# Fitting a minibinder to Helicobacter hepaticus ATP phosphoribosyltransferase

The surface covered by this binder, on ATP phosphoribosyltransferase from Helicobacter hepaticus, was a patch rich in leucine and valine, bordered by a loop with exposed backbone and by strands carrying charged side chains. The binder was a helical miniprotein of 64 residues. All structures and binding outcomes here were computed, and none was measured.

Target sequence: MIKVALPKGRIANESLALFERLYGSKFVFDDRKLILEHQGFIFMLVRSQDVPTYVIHQAVDIGIVGLDVIEEQQANVVKLLNLGIGKCKVVVGSELGKSIDYQKPQLKIATKMPHITRKYFSNKAISIEALKLYGSIELAPLVGLSDAIVDIVETGVTMKQNNLKIDEVIMESSAYLIANKNSFYEKKELILALYERLKSTLDSK

Starting binder sequence: NRYEGLSKKGRVKLILIDMIGALNDIRMDHEEAVAEDPDSEEAKELKEAYDRLLEAALQYHREN

In the starting model, the binder's first helix laid L16, I17, I20 and L23 across the patch, with K13 and N24 making polar contacts on either side. Its second helix added L58 and H61. Each round was compared with the parent sequence, meaning the best design up to that point.

## The charged strands and the loop around target S136

Round 1 made the replacement K13E, at a binder lysine that had formed a salt bridge with target E129. With it in place, the binder was predicted to bind about as before, and the parent sequence was kept. E13 bridged to target K108 and touched target L145, but also lay near the like charge of E129. Binder H61 gained contact with target G144, while binder L16 lost target L145. With both charges present on the target here, the reversal probably just traded partners.

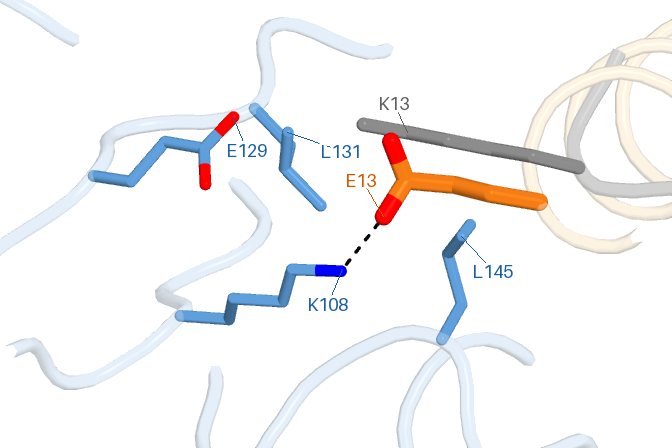
K13E beside target K108, E129, L131 and L145, with the old side chain in gray, the new one in orange and target residues in blue. Only one of the repeated predictions is pictured each time, with dashes for its possible hydrogen bonds; only those that persist from model to model count as bonds in the text.

Round 2 combined E4D, N24H and E41Q. Binder N24 had rested against target G135 and S136, hydrogen bonding to the serine's backbone and side chain, while E4, in a loop, and E41, on the second helix, had no lasting contacts. The replacements reduced predicted affinity and were dropped. H24 kept the packing and the side-chain bond but lost the backbone bond. That loss may have outweighed new contacts from binder I17, R27 and E32 to target L133, E138 and R32, respectively, though no replacement was tested alone.

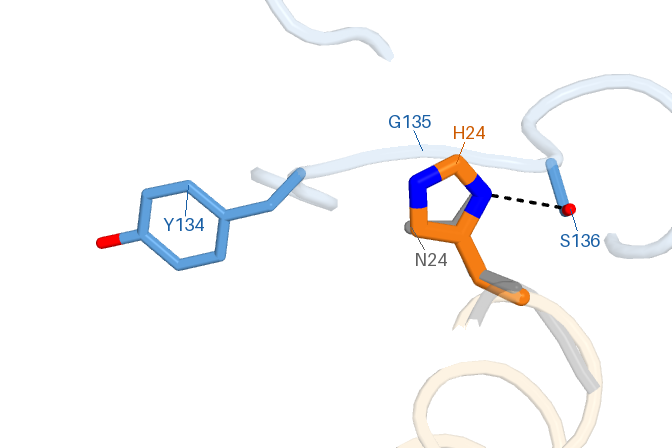
N24H with target Y134, G135 and S136.

Round 3 brought K13E and N24H together with E48A and H61K. Binder K13 had paired with target E129, N24 had held the S136 loop, and H61 had touched target V143 and bonded to its backbone. E48, on the second helix, had no regular partner. Relative to the parent sequence, the set seemed to slightly favor complex formation in the model, and all four replacements were carried forward.

This time H24 kept the backbone bond to S136, so histidine itself did not preclude it. E13 paired with target K108 and touched L131, and K61 lay against target V143 and G144 without the old hydrogen bond. Binder I17 reached target L133, binder R27 bridged to target E138, and target V143 gained binder L58 while losing L16. The small benefit could not be assigned to any one change.

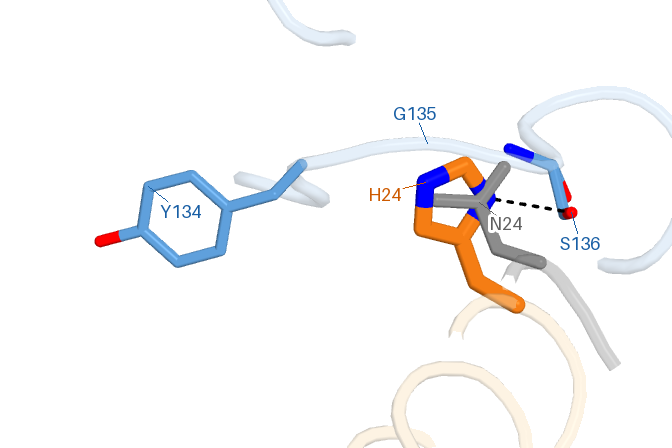
N24H against the target loop residues Y134, G135 and S136.

Round 4 tried E13K, H24D and R27K, at binder positions that had engaged target K108, the S136 loop and E138, respectively. Bearing these replacements, the binder was expected to bind with essentially unchanged strength, so the parent sequence stayed. K13 returned to target E129, D24 preserved the loop hydrogen bonds, and K27 kept the bridge to E138, while some hydrophobic contacts shifted. Each new side chain apparently did a job comparable to the old one's.

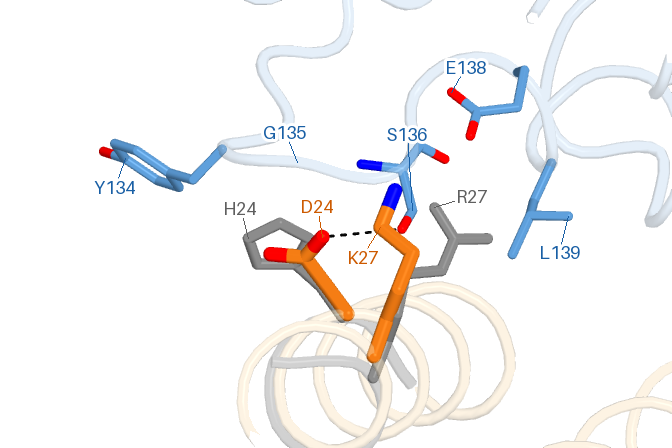
H24D and R27K with target Y134, G135, S136, E138 and L139.

## The hydrophobic patch and its borders

Round 5 introduced K9Q, I20N and H24Q on the first helix. Binder K9 had sat near target K108, H24 had held the loop, and I20 had nestled among target L133, S136, L139, A140 and V143. Once these changes were made, the binder was predicted to bind far more loosely, and they were discarded. No reliable binding geometry emerged. Putting a polar amide into the largely nonpolar site of I20 was a plausible cause, although it was not isolated.

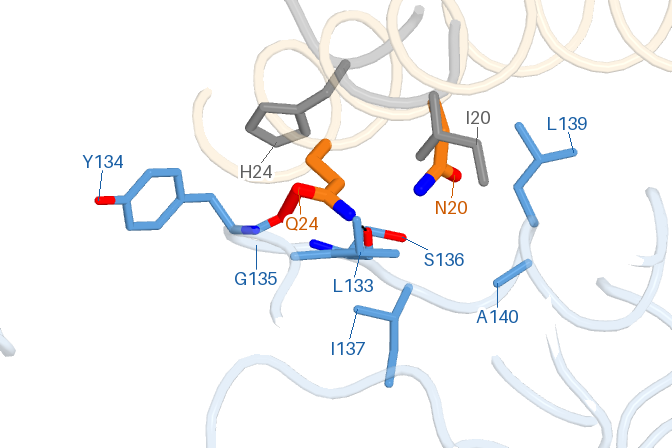
H24Q and I20N with target residues including L133, S136, L139 and A140.

Round 6 tested E13V, H24K and L54Y. Binder E13 had bridged to target K108, H24 had bonded to target S136, and L54, on the second helix, had only grazed target L142 and V143. The combination sharply reduced computed affinity and was set aside. The binder settled into a different pose, in which none of the new side chains held a lasting contact. Lost polar pairings or added bulk might have displaced it.

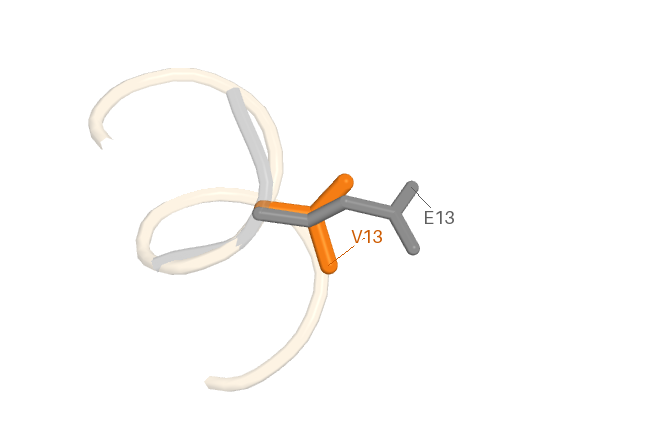
E13V, with the parent laid onto the variant's pose and no target residue close enough to draw.

Round 7 made H24Q, R27Y and L46F. Binder H24 and R27 had engaged target S136 and E138, whereas L46, on the second helix, had no persistent target contact. The variant was modelled as binding much less strongly and was not kept. It could not be placed on the target with confidence. Tyrosine could not have reproduced the arginine's salt bridge, which may have contributed.

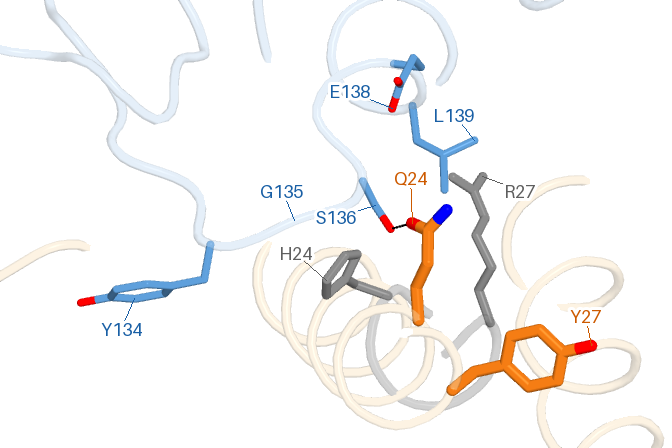
H24Q and R27Y with target Y134, G135, S136, E138 and L139.

Round 8 changed only K9E, where the binder lysine had been close to the positive charge of target K108. Compared with the parent sequence, this was predicted to favor complex formation, and it was carried forward. E9 formed a salt bridge with K108, and no other contacts changed. Turning a repulsion into an attraction was the likely reason.

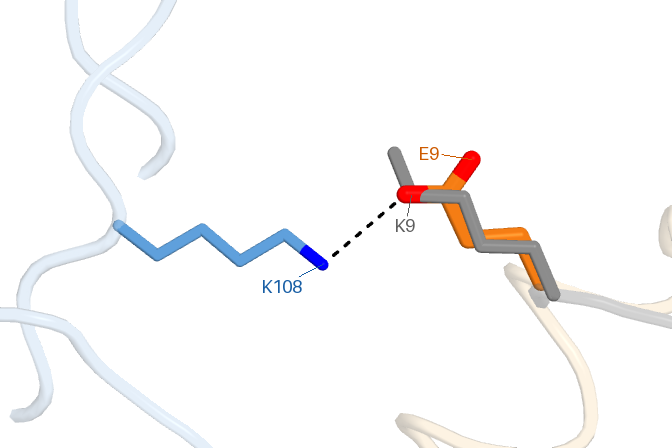
K9E beside target K108.

Round 9 combined L16I, H24L and A57Y. Binder L16 had leaned on target L145, H24 had bonded to the loop, and A57, on the second helix, had just brushed target V143. With these replacements, predicted binding became far looser, and the parent sequence was retained. The model offered no dependable pose. A leucine side chain could not hydrogen bond to target S136, and tyrosine may have crowded the alanine's space, but neither explanation was tested separately.

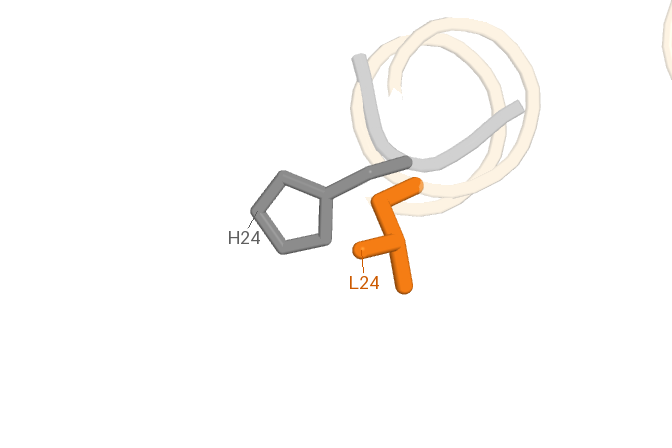
H24L, with the parent superimposed on the variant's pose and no target residue within drawing distance.

Round 10 introduced L14Q, V34A and Y50W. Binder L14 and V34, on the first helix, had no sustained target contacts, and Y50, on the second, had scarcely reached target L139. These replacements enhanced predicted affinity, and all three entered the parent sequence. W50 packed against L139, while Q14 and A34 still had no regular partners. The larger ring probably covered the leucine better, although indirect effects of the other replacements could not be excluded.

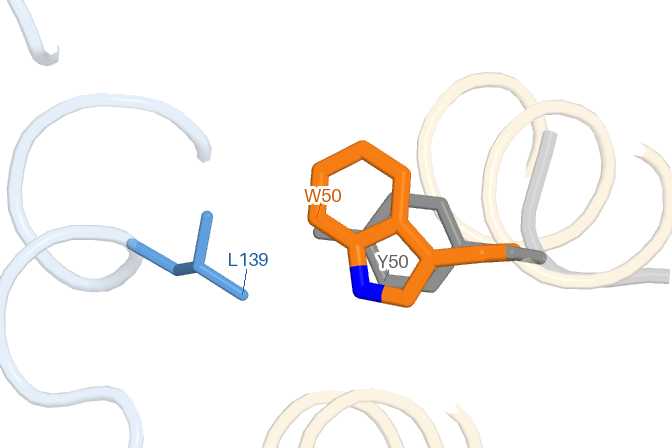
Y50W beside target L139.

## From target Y134 across to V143

Round 11 tried L23Y, H24Q, D25Y and K61S. Binder L23 had touched target L139, H24 had lain along target Y134 to S136, D25 had hydrogen bonded to Y134, and K61 had met target V143 and G144. Carrying this set, the binder was expected to bind far less strongly, and it was dropped. Its placement was too uncertain to interpret, though disturbing so much of the interface at once may have been responsible.

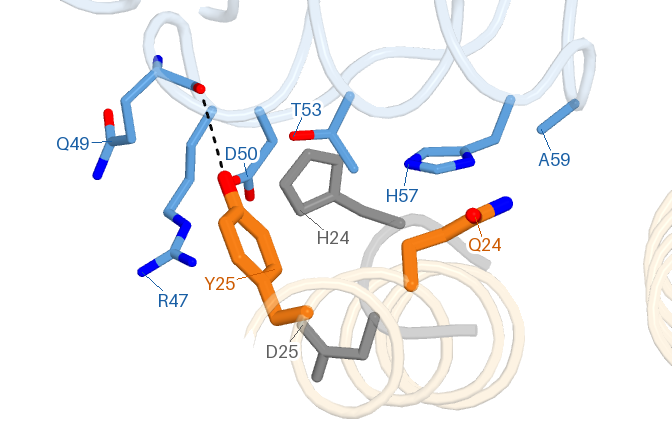
H24Q and D25Y, with the parent laid onto the variant's pose, near target R47, Q49, D50, T53, H57 and A59.

Round 12 tested E13M, I20W, H24T and A57N. Binder E13 had paired with target K108, I20 had filled the middle of the patch, H24 had held the loop, and A57 had skimmed target V143. Against the parent sequence, the set appeared to strongly disfavor complex formation in the model and was rejected. No trustworthy pose was found. Tryptophan may have been too large for the isoleucine's site, but the other changes clouded that inference.

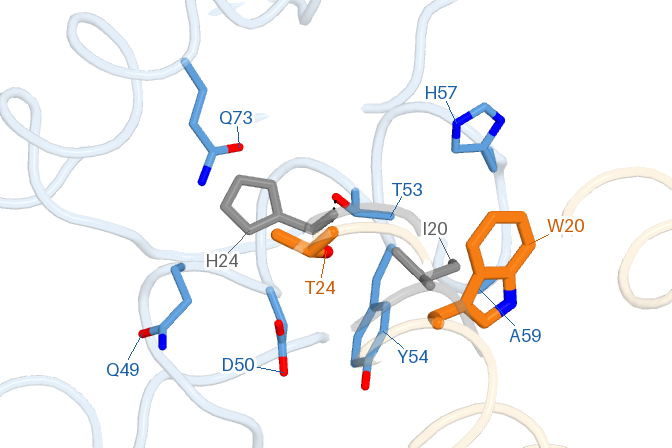
I20W and H24T, with the parent laid onto the variant's pose, near target Q49, D50, T53, Y54, H57, A59 and Q73.

Round 13 made E13K, G21A and K61H. Binder E13 had contacted target K108 and L145, the G21 backbone had hydrogen bonded to target Y134, and K61 had rested on target V143 and G144. The resulting binder was predicted to bind far more loosely and was not adopted.

K13 bridged to target E129, H61 bonded to the V143 backbone, and A21 had no lasting contact. Binder L54 and L58 lost target L142 and V143, respectively, while binder L16 regained V143. The lost Y134 bond and weaker packing may have mattered, but the contacts did not fully explain so large a drop, since K13 and H61 had both been tolerated earlier.

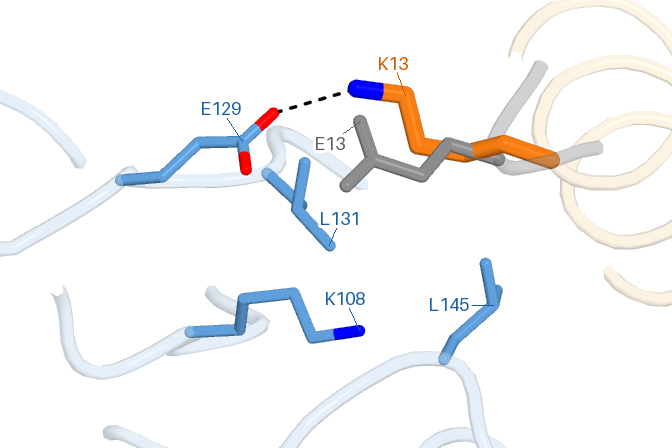
E13K with target K108, E129, L131 and L145.

Round 14 combined G21Q, H24S, R27K and K61N, at binder positions that had engaged target Y134, the S136 loop, E138 and V143 with G144, respectively. The replacements were roughly neutral for computed affinity, and the parent sequence stood.

Q21 packed against target L133 and Y134 and bonded to the backbone of Y134 and G135, whereas S24 touched only G135. K27 kept the salt bridge, and N61 bonded to the V143 backbone. Binder I20 exchanged target L139 for L145, and binder E13 and L54 lost some packing. The new loop bonds from position 21 plausibly offset those lost at 24.

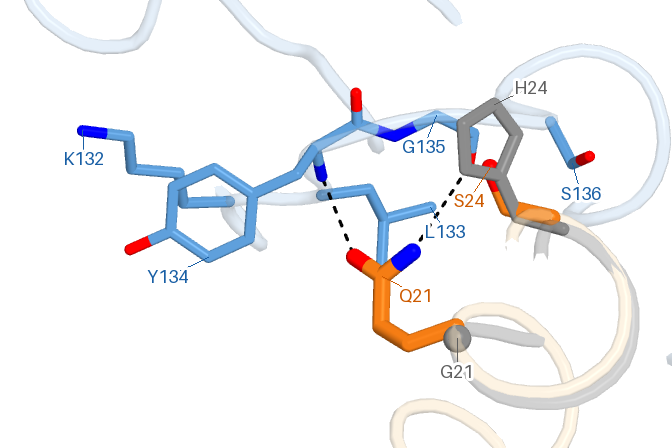
H24S and G21Q with target K132, L133, Y134, G135 and S136.

## The interface as a whole

The best design came from round 10 and carried K9E, K13E, L14Q, N24H, V34A, E48A, Y50W and H61K. It was predicted to bind far better than the starting binder, with a confidently modelled interface.

Final binder sequence: NRYEGLSKEGRVEQILIDMIGALHDIRMDHEEAAAEDPDSEEAKELKAAWDRLLEAALQYKREN

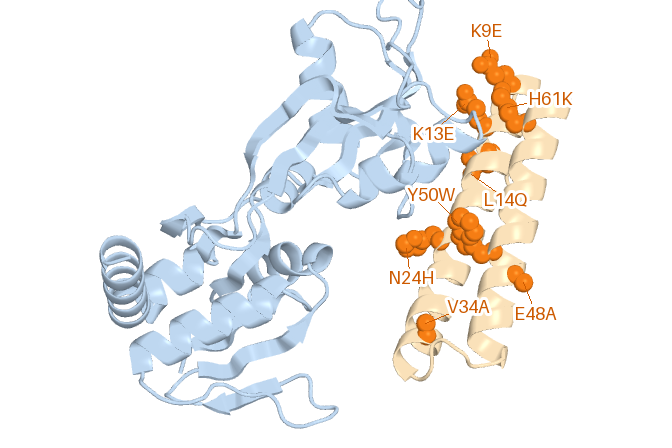
The whole final complex, with the target in pale blue, the binder in pale orange and side chains that differ from the start as orange spheres.

The predictions favored a hydrophobic center, with binder I20 flanked by L16, I17 and L23, and with W50, L54 and L58 covering target L139, L142 and V143. At the edges, they favored an acid at binder position 9 facing target K108, the only gain traced to a single replacement, and a positive side chain at 27 facing target E138. Binder position 13 accepted either charge in earlier backgrounds, and histidine, lysine and asparagine at 61 all reached target V143.

Along the target's Y134 to S136 loop, the predictions favored hydrogen bonding, supplied by histidine, asparagine or aspartate at binder position 24, supported by G21 and D25, or apparently by glutamine at 21 when 24 was serine. They disfavored variants with asparagine or tryptophan at 20, with glutamine, lysine, leucine or threonine at 24, or with tyrosine at 23, 25, 27, 54 or 57. Each of those came with other replacements, so the warning applied most firmly to the combinations tried.